The target is a putative toxin-antitoxin system toxin component of the PIN family, from bacteria.

Target sequence: MKIVLDTNVLISSFLGTGNPRKIIDLWKNGEITLCLSREILQEYFKVLQRLSLTGEKELEEIAQLFATGYHTLFVNQPKNIKINLKNQEDIKLFECAFELKADLIVSGDKSVLNVREYFAIKVLSPTQFIDLYQKKLK

Starting nanobody, numbered sequentially: QVQLQESGGGLVQAGGSLRLSCVASGRTEGIFTDVWFRQAPGKERKFVAAIGFTFTLYAESVKGRFTISRDNAKNTVHLQMNSLKPEDTAVYYCHSTDYDLGPGYWGKGTQVTVSS

Predicted complex (target, then binder):
């Protein structure tokens, strides 16, 4: 299963043990593949660098996994797409997902979730993703 | 194919300094993240520092003492290691990820030994 993960879900995974954390744990275990573009990866590293100033040791583990390309698919500059979004910075999620043929975009942001679907790519919340993934295991 | 070679390891007294280098050959255009790892005897390989196109990251245990840098013209990554401690004793490996090509590449490692 190939997903594009909104950066806010990554941030949330460090703040608690809820569904954002479960998604990161699935990735660390090799159960899902993260789809990345240059812009998304840069945003991830900016967040990891900022959060590393807090001294959390789990951040080192996650940072090295991204730095070594662990269980990821990558596109440098995906093709531009036409999509009407309130926040233009969210377009990169859909461009990455479309170029790499991701199955899902996972985000907690209402403006992203309101798209619901872009071609064959579904937009799910962390809770919706975990519910879907747990049903698939059965 | 990318080949990586570390150098600059050796024996040093606690409080001393070393500068490690990692030279990449066969490296062409791409987006690279370069990482230093270290492995002490009988332990798992541990992250030390990473450098990419717009960022650097450090393990907490080395922050403020080690500095990663990159000379893209020479395809060389450096690790400046200051205020060395016996617990820094390890084999140091460089790793390079070209995100376009998939799996990264490892060097053969260089031994660093810090005596008390």
């Amino acid at each position: 299963m190939k997903i594009v993960l909104d950066t806010n879900v990554l941030i949330s995974s460090f703040l608690g043990t809820g569904n954002p954390r479960k998604i990161i744990d699935l990735w660390k275990n090799g159960e899902i593949t993260l789809c990345l573009s240059r812009e998304i990866l840069q945003e991830y590293f900016k967040v990891l660098q900022r959060l590393s100033l807090t001294g959390e040791k789990e951040l080192e583990e996650i940072a090295q996994l991204f730095a070594t390309g662990y269980h990821t698919l990558f596109v440098n500059q995906p093709k531009n797409i036409k999509i009407n979004l309130k926040n233009q910075e969210d377009i990169k999620l859909f461009e990455c997902a479309f170029e790499l043929k991701a199955d899902l975009i996972v985000s907690g942001d209402k403006s992203v979730l309101n798209v619901r679907e872009y071609f064959a790519i579904k937009v799910l919340s962390p809770t919706q993703f975990i519910d879907l993934y747990q049903k698939k295991l059965k | 194919q990318v080949q990586l070679q570390e150098s600059g390891g050796g024996l040093v007294q606690a409080g001393g300094s070393l500068r490690l280098s990692c030279v990449a050959s066969g490296r062409t255009e791409g987006i690279f993240t370069d990482v230093w790892f270290r492995q002490a005897p009988g332990k798992e390989r541990k992250f030390v520092a990473a450098i990419g196109f717009t960022f650097t990251l450090y393990a907490e245990s080395v922050k403020g003492r080690f500095t990663i840098s990159r000379d893209n013209a020479k395809n060389t990554v450096h690790l400046q290691m200051n205020s060395l401690k016996p617990e820094d004793t390890a084999v140091y490996y460089c790793h390079s990820t070209d995100y376009d090509l998939g799996p990264g590449y490892w060097g053969k490692g260089t031994q660093v030994t810090v005596s008390s």

All structures and effects of sequence changes described here are computed predictions, not measurements.

## Variant 1: positions 97 and 99

Changing the binder's CDR3 threonine 97 to asparagine and tyrosine 99 to glutamine sharply lowers predicted binding against the starting design, the first reference. Thr97 originally hydrogen-bonds to the target backbone at Ala67 and Thr68. Tyr99 rests against target Leu41, Gly69 and Phe74 and bonds to the backbone at Phe66 and Ala67. The variant cannot be placed reliably, though losing the aromatic ring plausibly contributes.

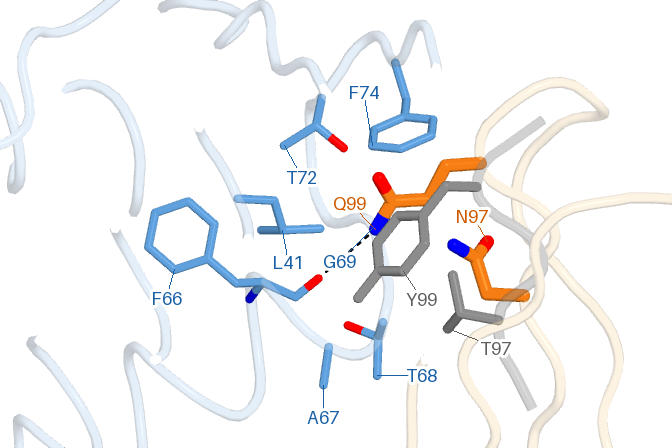
Tyrosine 99 to glutamine and threonine 97 to asparagine near target Phe66, Ala67 and Phe74, with old side chains gray, new ones orange and target residues blue. Throughout, dashed lines are the polar contacts of just the one model drawn; only those that persist from model to model count as bonds in the text.

## Variant 2: positions 95 and 97

With histidine 95 to tyrosine and threonine 97 to serine, the binder is predicted to perform far worse than the reference. Both original CDR3 residues lean on target Thr68. Tyrosine may crowd that spot, while serine gives up a methyl group, but no dependable complex emerges to test either idea.

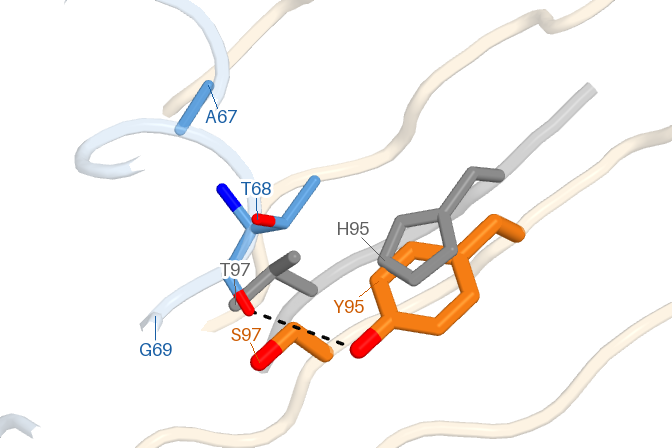
Threonine 97 to serine and histidine 95 to tyrosine beside target Ala67, Thr68 and Gly69.

## Variant 3: positions 31 and 35

Isoleucine 31 to phenylalanine with valine 35 to glutamate, both in CDR1, likely makes a much looser binder. In the reference, Ile31 meets target Arg38, Phe74 and Asn76, and Val35 covers target Ala67. Burying a charge against alanine could be costly, although the variant's position on the target is unresolved.

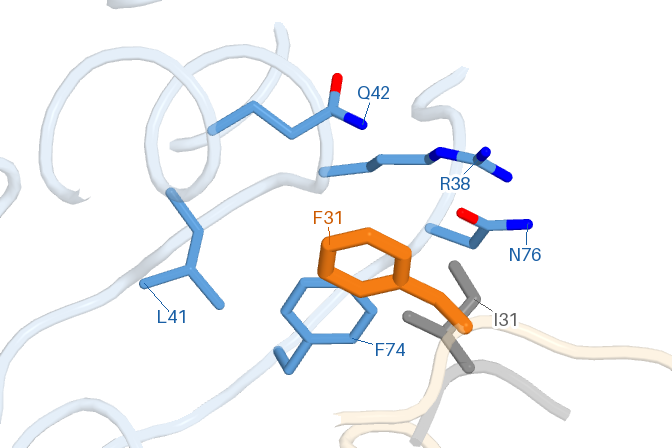
Isoleucine 31 to phenylalanine near target Arg38, Phe74 and Asn76.

## Variant 4: positions 53 and 99

Phenylalanine 53 to serine with tyrosine 99 to leucine greatly weakens modelled binding. The binder loses the CDR2 ring lying against target Arg38 and Gln42, along with the CDR3 ring beside target Leu41 and Phe74. Leucine is hydrophobic but lacks tyrosine's reach and hydroxyl. Without a trustworthy pose, the two losses cannot be weighed.

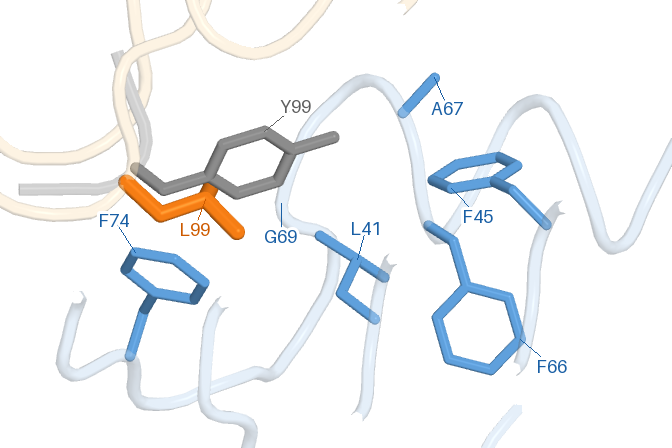
Tyrosine 99 to leucine near target Leu41, Phe66 and Phe74.

## Variant 5: positions 55 and 97

If phenylalanine 55 to proline and threonine 97 to serine are introduced, the target is expected to find a far looser partner. The binder's Phe55 originally contacts target Phe45; proline removes that aromatic pairing and may distort CDR2. Serine again trims the side chain facing target Thr68, and the binding geometry is again uncertain.

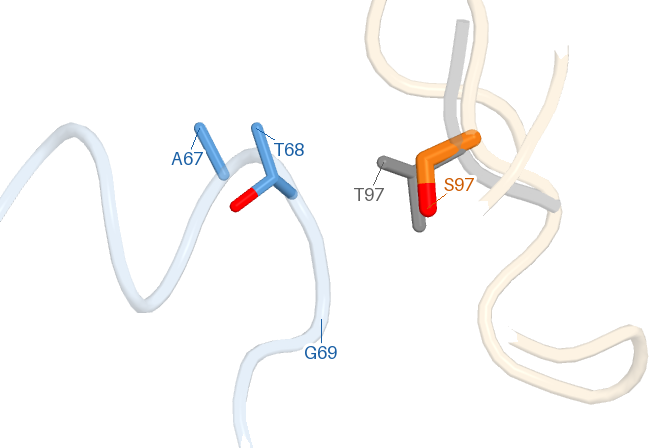
Threonine 97 to serine beside target Ala67, Thr68 and Gly69.

## Variant 6: positions 54 and 97

With threonine 54 to arginine and threonine 97 to asparagine, predicted binding drops steeply. The binder's Thr54 only grazes target Gln42, and arginine finds no lasting partner. Asn97 keeps the backbone bond to target Ala67 and contact with Thr68, but loses the bond to Thr68. Binder Ile31 leaves target Phe74, while binder Phe47 and Ala59 reach target Glu60. These modest shifts do not clearly explain so large a drop.

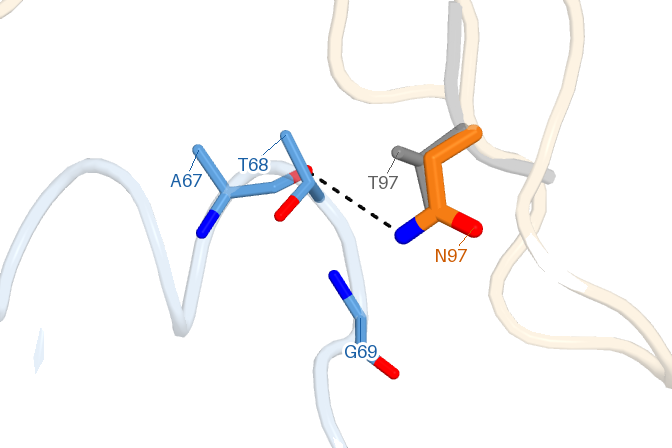
Threonine 97 to asparagine beside target Ala67, Thr68 and Gly69.

## Variant 7: positions 53 and 58

The variant with phenylalanine 53 to glycine and tyrosine 58 to glycine performs worse than the reference in prediction. Gly53 gives up the contacts with target Arg38 and Gln42. Binder Tyr58 has no regular target contact, and its replacement merely brushes target Glu60. Lost packing is a plausible cause, though the glycines may also loosen CDR2.

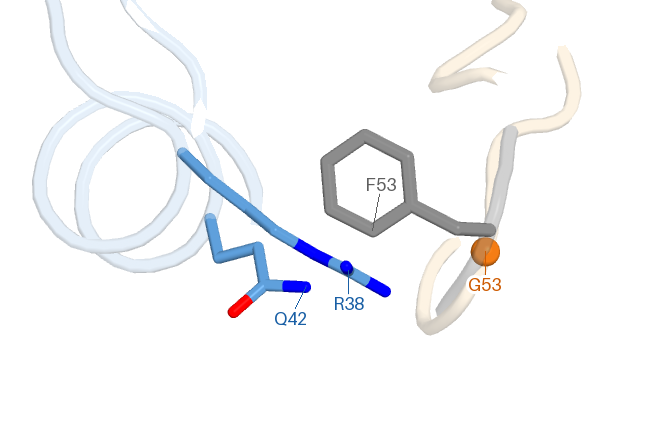
Phenylalanine 53 to glycine near target Arg38 and Gln42.

## Variant 8: positions 52 and 57

Glycine 52 to leucine with leucine 57 to isoleucine likely makes a tighter binder, and this variant becomes the reference. Where Gly52 makes no stable contact, Leu52 reaches target Leu41 and Phe45. Ile57 stays on target Phe45 and trades Gln49 for Leu48 and Ala63. Together they appear to cover a hydrophobic helical surface more fully.

Binder Thr33, Phe47 and Phe55 also gain contact with target Phe45, Glu60 and Lys46, respectively. Binder Thr97 loses its hydrogen bond to target Thr68, so that bond seems dispensable.

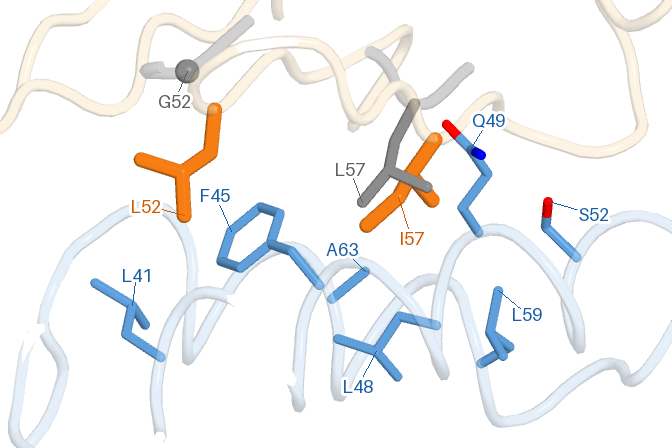
Leucine 57 to isoleucine and glycine 52 to leucine near target Leu41, Phe45, Leu48 and Ala63.

## Variant 9: positions 59 and 97

Alanine 59 to tyrosine with threonine 97 to glutamine weakens predicted binding. Tyr59 contacts target Glu60 just as alanine does, so its bulk finds no new partner. Gln97 touches target Thr68 and Gly69 but drops the backbone bond to Ala67, perhaps because its polar end lies too far out.

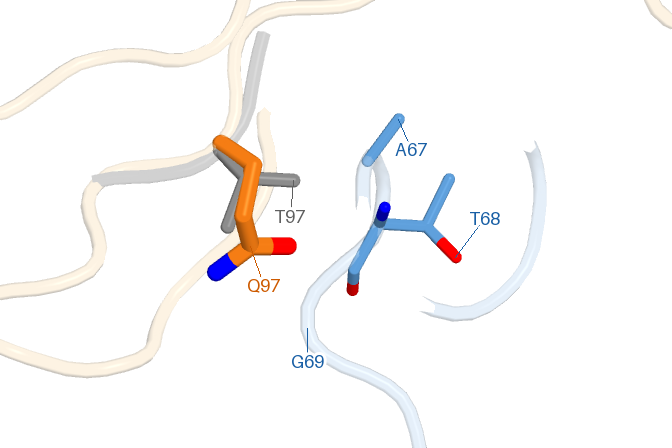
Threonine 97 to glutamine beside target Ala67, Thr68 and Gly69.

## Variant 10: positions 35 and 97

Given valine 35 to isoleucine and threonine 97 to isoleucine, the binder is expected to be a much looser partner. Ile35 leaves target Ala67 and scarcely reaches Thr68. Ile97 stays against target Thr68, but its side chain cannot bond to Ala67.

Binder Thr33 picks up that bond, and binder Phe53 and Phe55 gain contacts. However, binder Thr33, Phe37 and Ile57 lose target Phe45, Thr68 and Leu48, respectively. The added bulk may unsettle a close fit.

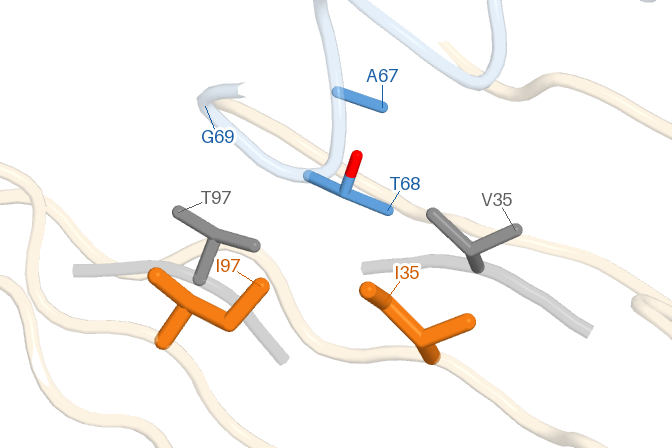
Threonine 97 to isoleucine and valine 35 to isoleucine beside target Ala67, Thr68 and Gly69.

## Variant 11: positions 31 and 56

With isoleucine 31 to leucine and threonine 56 to valine, modelled binding holds about steady, and the reference is kept. Leu31 retains target Arg38 and Phe74 but not Asn76. Val56 loses threonine's side-chain hydrogen bond to target Gln49 while keeping the backbone one. Both lost contacts appear expendable when side-chain size is preserved.

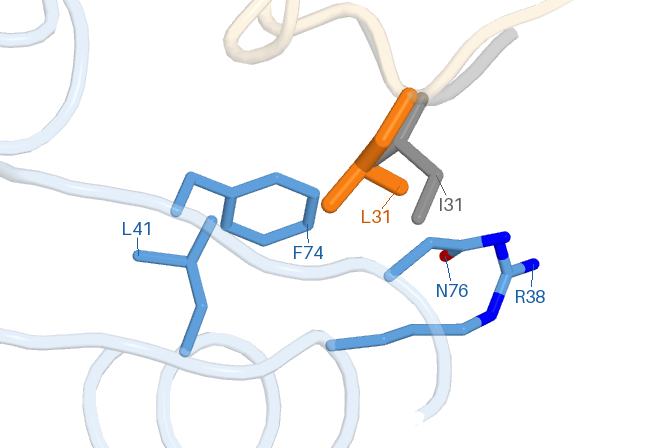
Isoleucine 31 to leucine near target Arg38, Phe74 and Asn76.

## Variant 12: positions 59 and 99

The variant carrying alanine 59 to proline and tyrosine 99 to glycine is predicted to fall far behind the reference. Glycine removes the ring adjoining target Leu41, Gly69 and Phe74, and proline constrains the binder backbone near target Glu60. As with the other Tyr99 replacements, no convincing complex results, suggesting that this residue is an anchor.

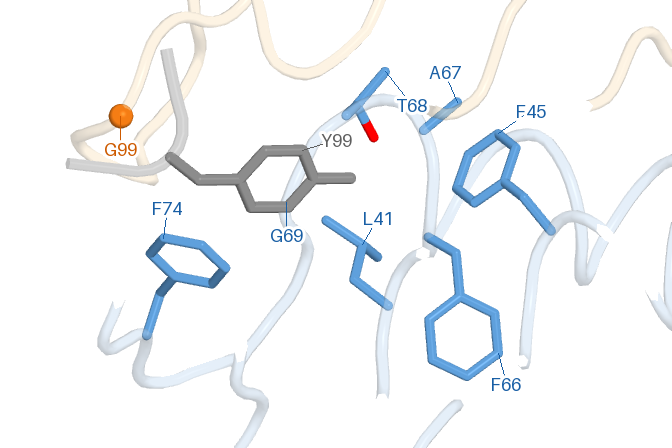
Tyrosine 99 to glycine near target Leu41, Phe66 and Phe74, with the variant laid onto the earlier design's pose.

## Variant 13: positions 31 and 56

Isoleucine 31 to tyrosine with threonine 56 to asparagine likely makes a looser binder. Tyr31 contacts and hydrogen-bonds to target Asn76 but abandons Arg38 and Phe74. Asn56 loses both backbone and side-chain bonds to target Gln49. The contacts that variant 11 preserves are gone here, which suggests they matter more than those it sheds.

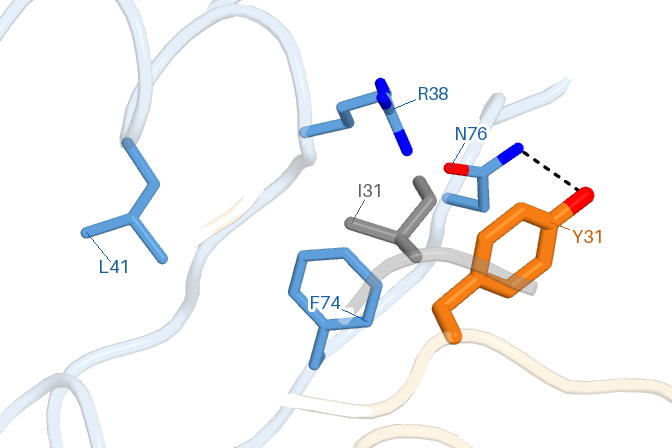
Isoleucine 31 to tyrosine near target Arg38, Phe74 and Asn76.

## Variant 14: positions 54 and 55

Threonine 54 to glutamate with phenylalanine 55 to tyrosine strengthens predicted binding, and both substitutions are carried forward. Glu54, like threonine, only skims target Gln49. Tyr55 keeps the ring's contacts with target Phe45, Lys46 and Gln49. These unchanged contacts do not explain the gain, although a negative charge and a hydroxyl might suit the neighborhood of target Lys46.

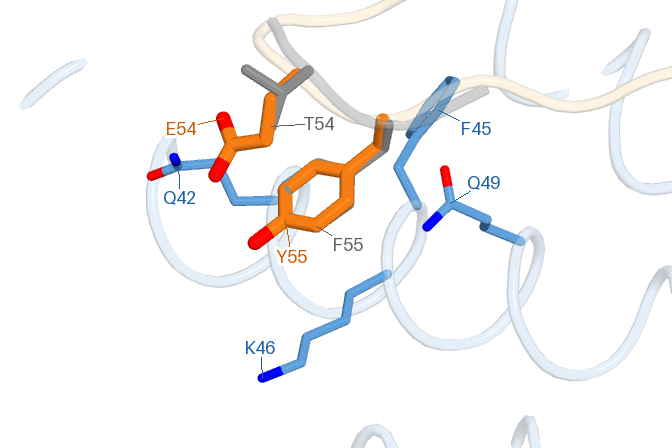
Phenylalanine 55 to tyrosine and threonine 54 to glutamate near target Phe45, Lys46 and Gln49.

## Variant 15: positions 33 and 103

With threonine 33 to valine and proline 103 to lysine, the target is expected to find a tighter partner, and this variant becomes the reference. Val33 in CDR1 keeps the contacts with target Phe45 and Ala67, and swapping a hydroxyl for a methyl may suit those nonpolar neighbors. Binder Ile57 loses a contact with target Gln49. Neither residue at CDR3 position 103 consistently touches the target, but an indirect contribution remains possible.

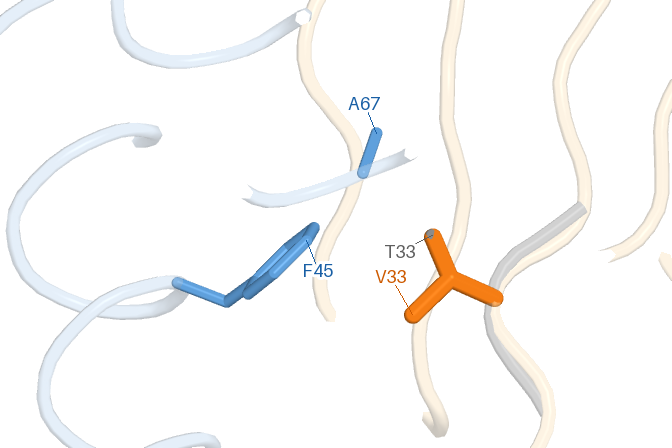
Threonine 33 to valine near target Phe45 and Ala67.

## Variant 16: positions 50 and 97

With alanine 50 to phenylalanine and threonine 97 to valine, predicted binding drops. Binder Ala50 lightly touches target Phe45 and Ala67, whereas Phe50 presses against Ala63 and Ala67. Val97 keeps threonine's shape and its contact with target Thr68 but loses the bond to Ala67. Binder Ile57 regains target Gln49, while binder Phe37 leaves Thr68 and Thr56 loses its side-chain bond to Gln49. The missing hydroxyl, crowding by the ring, or both may be responsible.

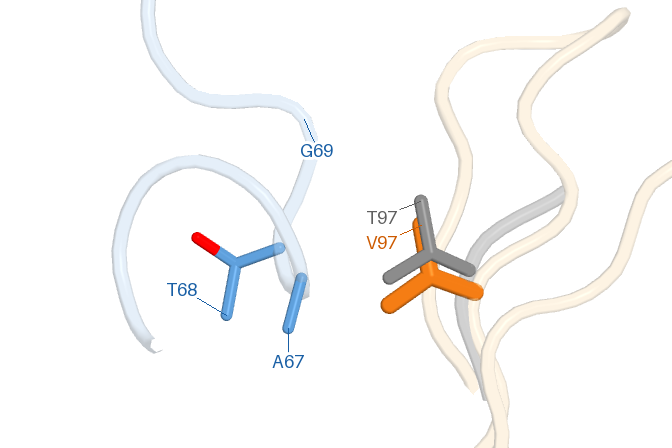
Threonine 97 to valine beside target Ala67, Thr68 and Gly69.

## What the predictions favor

The best design is variant 15, with a confidently modelled interface and far better predicted binding than the start. It carries Val33, Leu52, Glu54, Tyr55, Ile57 and Lys103.

Final sequence: QVQLQESGGGLVQAGGSLRLSCVASGRTEGIFVDVWFRQAPGKERKFVAAILFEYTIYAESVKGRFTISRDNAKNTVHLQMNSLKPEDTAVYYCHSTDYDLGKGYWGKGTQVTVSS

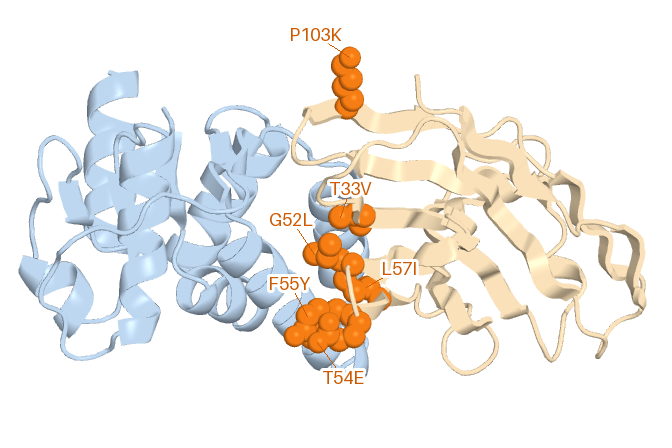
The whole final complex, with the target pale blue, the binder pale orange and side chains that differ from the start as orange spheres.

Substitutions come in pairs throughout, so individual preferences remain inferences. The predictions favor hydrophobic cover around target Phe45, supplied by aliphatic binder residues at 33, 52 and 57 and an aromatic at 55. They also favor Phe53 against target Arg38 and Gln42, isoleucine or leucine at 31 against target Arg38 and Phe74, and threonine or valine at 56 with its backbone bonded to target Gln49.

In CDR3, they favor keeping Tyr99 against target Leu36, Leu41, Gly69 and Phe74, bonded to the Phe66 backbone. Thr97 offers a compact hydrogen-bonding side chain at target Ala67, and every variant replacing it fares worse. Binder Val35 and His95 complete this patch. Framework Phe37 and Phe47 contact target Gln64, and binder Glu60 and Lys63 bond to target Glu60 and Ser52, respectively, though these framework positions are untested.

The predictions argue against stripping the binder's rings at 53, 55 or 99, placing an aromatic at 31, or adding bulk or charge against target Ala67 and Thr68.